The starting design was a 77-residue minibinder that lay against an iron-binding, CDGSH-type zinc finger domain protein, holding it mainly through helix 1, the loop before it and the start of helix 3.

Target sequence: MSKVREYESEKITVRFDAKRCIHAERCVHGLPQVFDAKSRPWIQPGGAAAEQIAEVIHRCPTGALTYERKDGGPAEPVPDGPPEIRVVSDGPLYVRGSIEVVDHEGRAVDTGPRAALCRCGASKNKPFCDNTHLETGFSDA

Starting binder: QNRIKGGKYNGMVEDLLEDFRDDFIARNGITDPKLRAALAAALDRFLRDFAKSNEEVSKGALRTKFEAAMAEVVRAQ

Backbone model:
Amino acid sequence: MSKVREYESEKITVRFDAKRCIHAERCVHGLPQVFDAKSRPWIQPGGAAAEQIAEVIHRCPTGALTYERKDGGPAEPVPDGPPEIRVVSDGPLYVRGSIEVVDHEGRAVDTGPRAALCRCGASKNKPFCDNTHLETGFSDA
Amino acid sequence: QNRIKGGKYNGMVEDLLEDFRDDFIARNGITDPKLRAALAAALDRFLRDFAKSNEEVSKGALRTKFEAAMAEVVRAQ
């Protein structure tokens, strides 16, 4: 099982699963006062309103970042419509929505409503993308 | 760009390397506290060296390089 790290403020707990992070950097660019790679710890949830943190986390293409509100605010919404699978050019499948992933042994894998799934076949964290497609030269051409 | 660049300390990279070390420890059945401490020190050293480098690597290449460093620590014991 992946190690999930917690970073806390009075209003929100942010959880980070490093193995699911594909370094899209939407968090560090979206809210640098909270997600600052040069700091130790690199996630400081006290740096912004819980609503802003939640909104930036929703832009992460994977489930590497999740959160739990401690201020009575809402959990991450699951989109109402059919789930979306977006084929990333020369890369993974981005999945959003209410999904169930079942591994090759029939066990449920808790992905949450955001995931990036391996398409190249070479990930070391299957079924999740770990950017190995960049090493293999995986191409849609 | 989804690649990992050295040249500076990066807390996301540190978190990732800790996971790789823990996986390595589990996969190799390492229980000796002295060896575990040596692997922790090697992680710190690897992280500092990577932070000084100008390397740009995939996550998989980083894992391969780091696991090789861990394997060397084990062989030296």

Along helix 1, Met12 rested on the target's Phe16 and Trp42. Acidic side chains formed salt bridges: Glu14 with target Arg40, Asp15, Glu18 and Asp19 with target Arg5, and Asp23 with target Lys19. On helix 3, Lys59 hydrogen-bonded to the target's backbone. All structures and outcomes here reflect a prediction model's reading of the interface, and none was measured in a laboratory. Each step edited the best design so far, called the reference, and was compared with it.

The first step changed Lys8 to Arg and Arg63 to Lys, and left the score essentially level. Both positions stayed positive and kept their partners, target Lys38 and Lys124 respectively. Neither edit was retained.

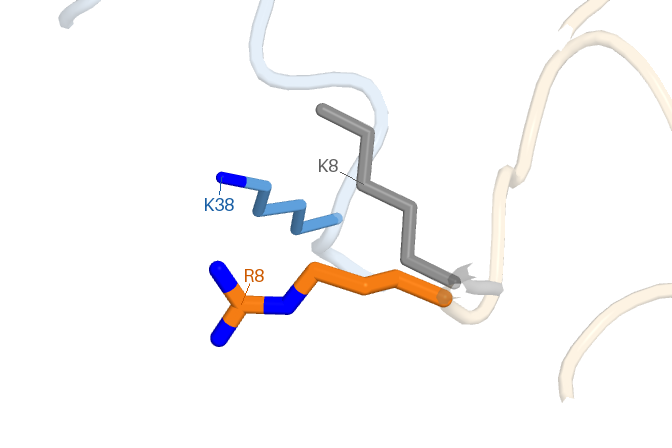
Lys8 to Arg beside target Lys38, with the old side chain gray, the new one orange and target residues blue. In every panel, a dashed line is a polar contact in that particular model; some don't hold up in repeat predictions, and the text doesn't count them.

Leu16 to Ile with Asp19 to Trp was far inferior by the score, and yielded no reliable pose. Leu16 had touched target Ala18, and Asp19 had paired with target Arg5. Losing that charge pair may have mattered, but the two edits could not be separated.

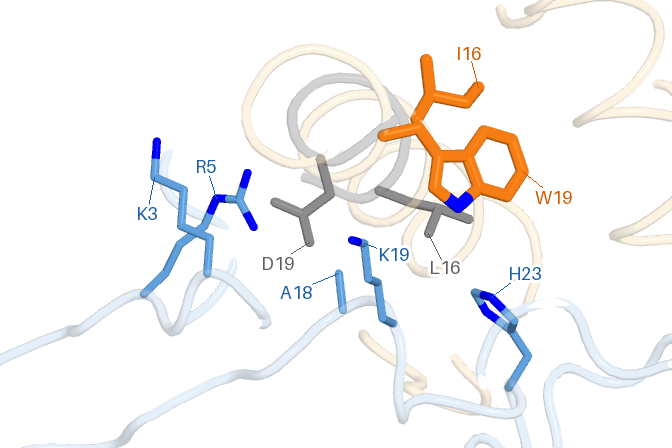
Leu16 to Ile and Asp19 to Trp, overlaid on the earlier pose near target Arg5, Ala18 and Lys19.

Met12 to Thr, on its own, was predicted to destabilize the complex severely. The model could no longer place the binder with confidence. A short, polar threonine probably could not cover the target's aromatic Phe16 and Trp42 as methionine had.

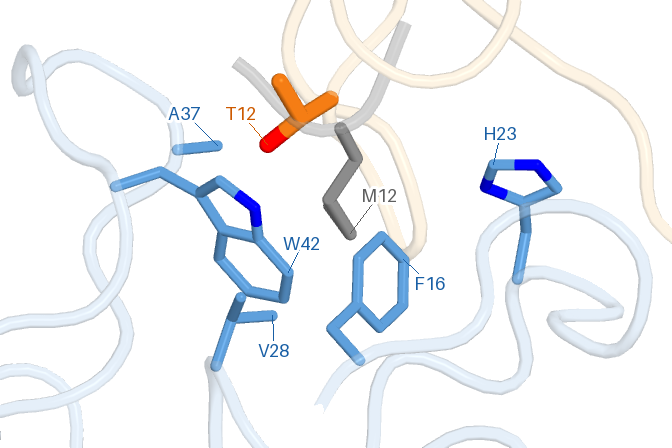
Met12 to Thr, overlaid on the earlier pose near target Phe16 and Trp42.

With Asn2 to Val and Met12 to Ile, the modelled interaction was about as strong as before. Val2 traded a hydrogen bond to target Ile22 for packing on target His23. Ile12 kept both aromatic partners and also reached target His23 and Ala37. Since isoleucine branches as threonine does, the contrast suggested that nonpolar bulk was what counted here. The reference stayed unchanged.

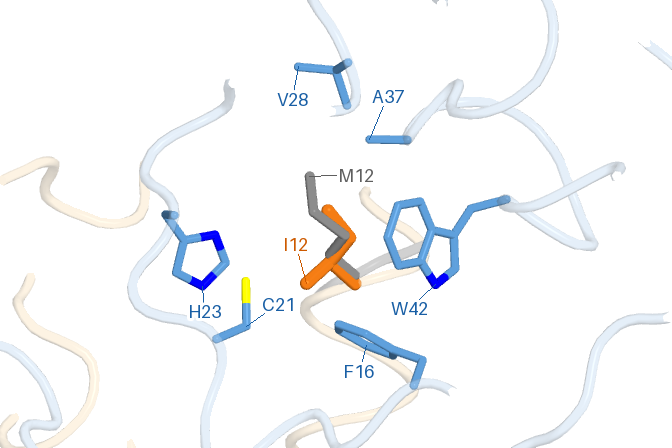
Met12 to Ile among target Phe16, His23, Ala37 and Trp42.

Next came Glu18 to Tyr and Ala61 to Arg, which made the modelled interaction much weaker and left the pose uncertain. Glu18 had bridged to target Arg5, and Ala61's backbone had bonded to target Glu135. Either the lost charge or the added bulk could have been responsible.

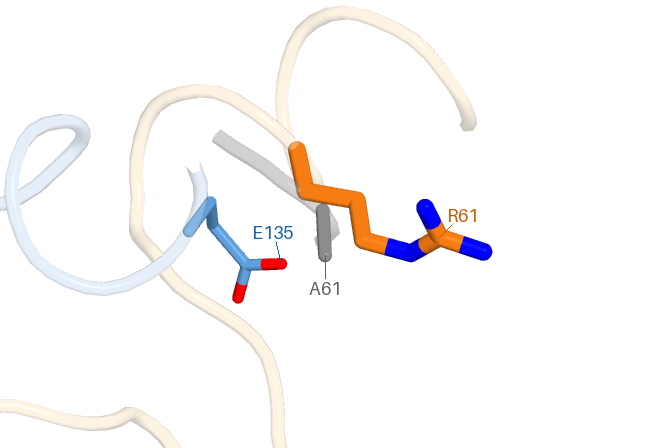
Ala61 to Arg near target Glu135.

Glu14 to Arg plus Asp19 to Glu was also far inferior by the score, with no dependable pose. The first edit put a positive charge where target Arg40 had found an acid, making repulsion a plausible cause. The second kept its charge but added length, to unknown effect.

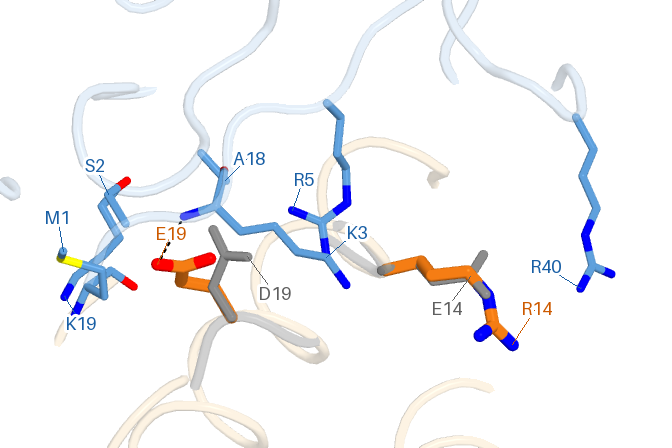
Glu14 to Arg and Asp19 to Glu near target Arg40, Arg5 and Lys19.

Lys59 to Asn was predicted to stabilize the complex. Lysine had bonded to the backbone of target Ala18, Lys19 and Cys21. Asparagine kept the Cys21 bond, added one to target His23 and made a backbone-to-backbone bond with target Asp130. Its short amide, which can both donate and accept hydrogen bonds, may have let helix 3 settle closer. This design became the reference.

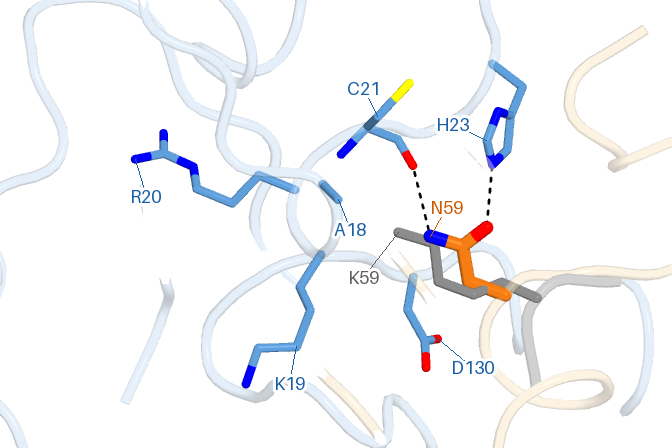
Lys59 to Asn among target Cys21, His23 and Asp130.

Asp23 to Ser made no appreciable difference to the score and was set aside. A hydrogen bond replaced the salt bridge to target Lys19, so a full charge appeared dispensable here.

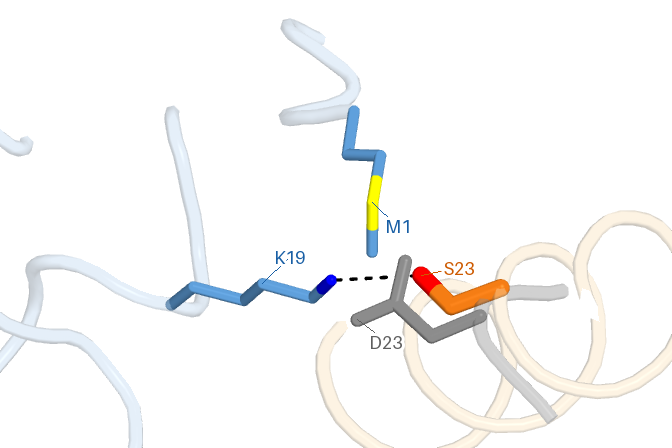
Asp23 to Ser beside target Lys19.

Asp19 to Trp, now tested alone, greatly weakened the modelled interaction. The ring lay against target Ser2, Lys3 and Lys19, but the salt bridge to target Arg5 was gone. So were Asp15's backbone bond to that arginine and Asp23's bridge to target Lys19. Extra packing apparently could not replace this polar network, and the edit might alone have explained the earlier result with Ile16.

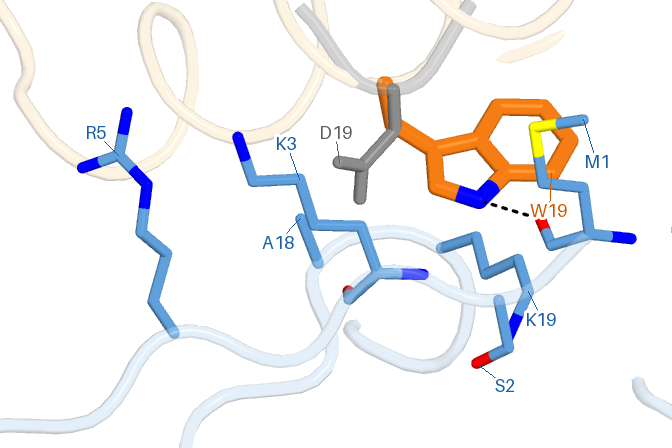
Asp19 to Trp near target Ser2, Lys3, Arg5 and Lys19.

Leu16 to Val together with Asp23 to Val was predicted to be strongly destabilizing, and no trustworthy pose emerged. Leu16 had leaned on target Ala18 and Lys19, while Asp23 had paired with that lysine. Valine is shorter than leucine, offers no polar group and suits helices poorly, any of which could have contributed.

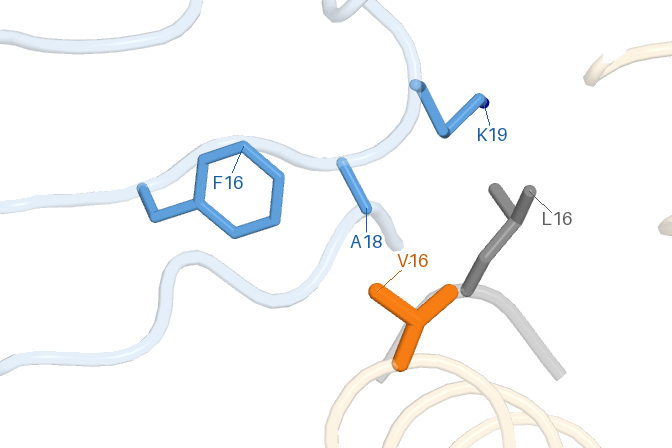
Leu16 to Val near target Phe16, Ala18 and Lys19.

The step combining Asp23 to Asn and Arg63 to Asn was inferior by the score. Asn23 gave up the salt bridge and only grazed target Met1 and Lys19. Asn63 removed a like-charge pairing with target Lys19 but hardly reached target Lys124. Serine had been tolerated at binder position 23, so lost charge there seemed an incomplete explanation.

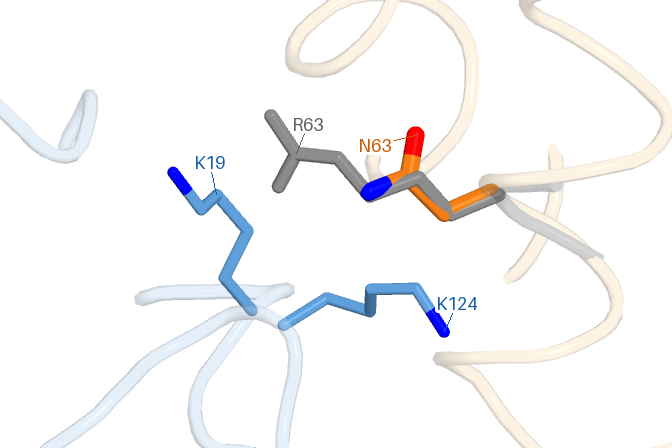
Arg63 to Asn near target Lys19 and Lys124.

Gly11 to Gln and Arg63 to Trp strengthened the modelled interaction. Gln11 kept glycine's backbone bond to target Ala37, added packing on target Arg40 and Trp42, and bonded to the latter's backbone. Trp63 lay against target Lys124, and the like-charge pairing with target Lys19 disappeared. Aromatic rings sit well along lysine side chains, though either edit could have supplied the gain. Both entered the reference, even though Asp15 lost its hydrogen bonds to target Tyr7 and Trp42.

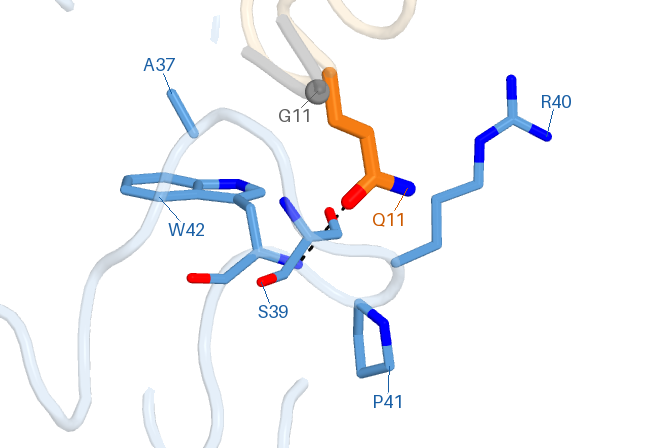
Gly11 to Gln beside target Ala37, Arg40 and Trp42.

After Asp19 to Lys and Thr64 to Glu, the design was far inferior by the score and had no well-defined pose. Thr64 had merely brushed target Lys124, whereas Asp19 had bridged to target Arg5. Reversing a charge in so basic a neighbourhood was the likelier cause, although it was not tested alone.

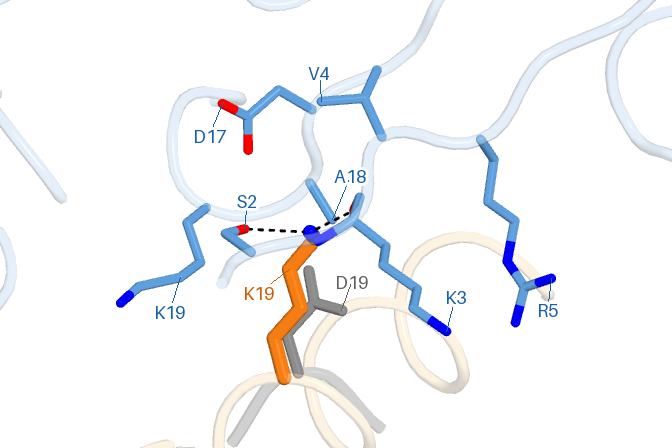
Asp19 to Lys near target Lys3, Arg5 and Lys19.

Asn10 to Asp with Leu16 to Tyr proved superior by the score. Asn10 had scarcely met target Ala37, while Asp10 hydrogen-bonded to target His23, despite lying near the like-charged target Glu25. Tyr16 left target Ala18 but stayed on target Lys19, where the binder's Phe20 joined it. The new bond, the aromatic cover for the lysine, or both may have outweighed a few backbone bonds lost elsewhere. The pair was carried forward.

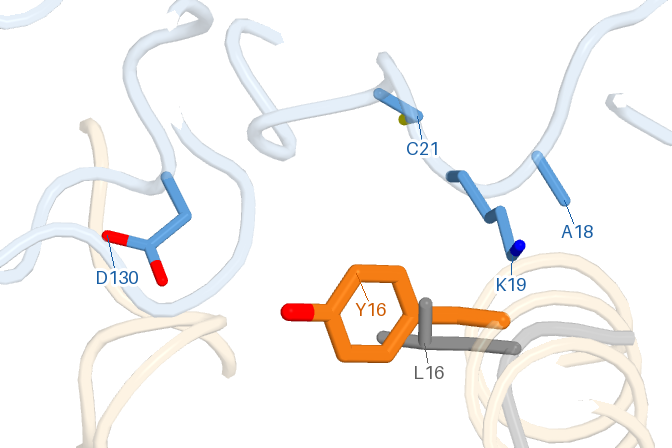
Leu16 to Tyr near target Ala18 and Lys19.

Asn59 to Trp and Ala61 to Tyr were predicted to destabilize the complex substantially. Trp59 touched target His23 and Asn131 but lost the bond to target Cys21 and the packing on target Ile22 and Asp130. Tyr61 contacted target Glu135, as alanine had. Large rings may have fitted poorly in a site built on close backbone contacts.

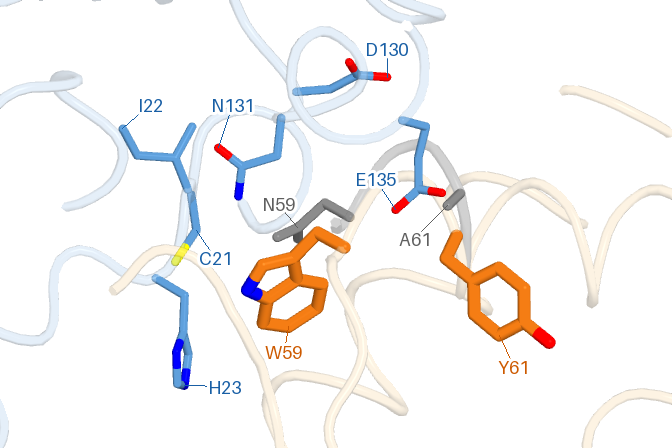
Asn59 to Trp and Ala61 to Tyr near target Cys21, His23, Asp130 and Glu135.

With Glu14 to Val and Gly60 to Arg, the modelled interaction became much weaker. Val14 lost the salt bridge to target Arg40. Arg60 gained one with target Asp130 and touched several neighbours, but glycine's backbone bond to that aspartate vanished, as did Arg3's hold on target Leu134. The new contacts apparently did not compensate, and the edits' separate effects remained unresolved.

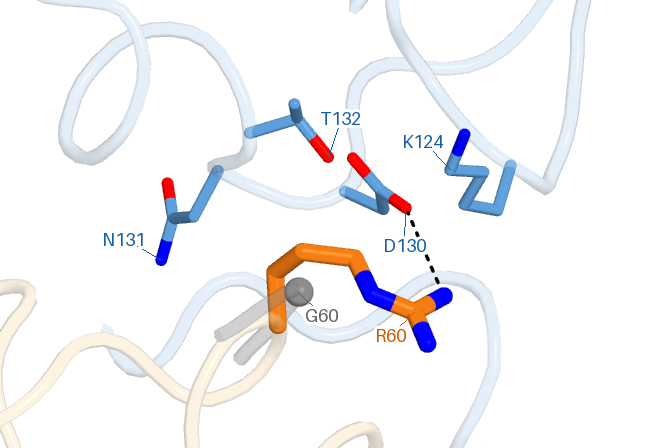
Gly60 to Arg among target Lys124, Asp130, Asn131 and Thr132.

The best design overall therefore carried Asn10 to Asp, Gly11 to Gln, Leu16 to Tyr, Lys59 to Asn and Arg63 to Trp. It was far superior to the start by the score, with a confidently predicted interface.

Final binder: QNRIKGGKYDQMVEDYLEDFRDDFIARNGITDPKLRAALAAALDRFLRDFAKSNEEVSNGALWTKFEAAMAEVVRAQ

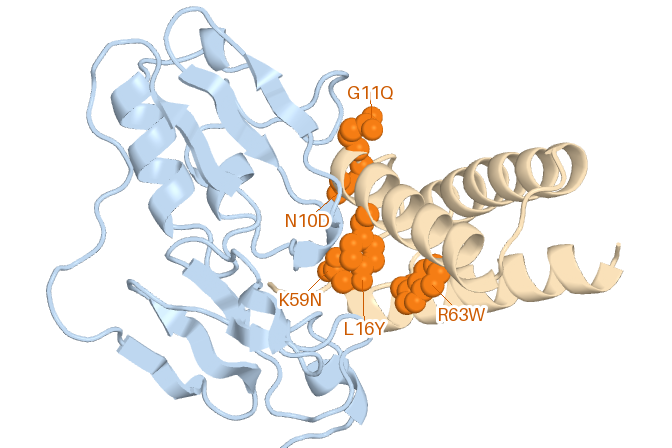
The final complex, with the target pale blue, the binder pale orange and side chains that differ from the start as orange spheres.

For this target, the predictions favored an acidic face on helix 1, with Asp15, Glu18 and Asp19 around target Arg5 and Glu14 opposite target Arg40. Of these, Asp19 had the most direct support. Binder position 12 needed a sizeable nonpolar side chain, Met or Ile, over target Phe16 and Trp42, while position 23 tolerated Asp or Ser. At the start of helix 3, small residues near the target's backbone were preferred, with Asn59 the one gain shown in isolation. Asp10, Gln11 and the aromatics at binder positions 16 and 63, lying on target lysines, were supported only as pairs.

The predictions argued against Thr at binder position 12 and Trp at 19. On the less certain evidence of paired edits, they also disfavored positive charge at 14 or 19, removing the acid at 14 or 18, branched Val or Ile at 16, and bulky side chains at 59 to 61.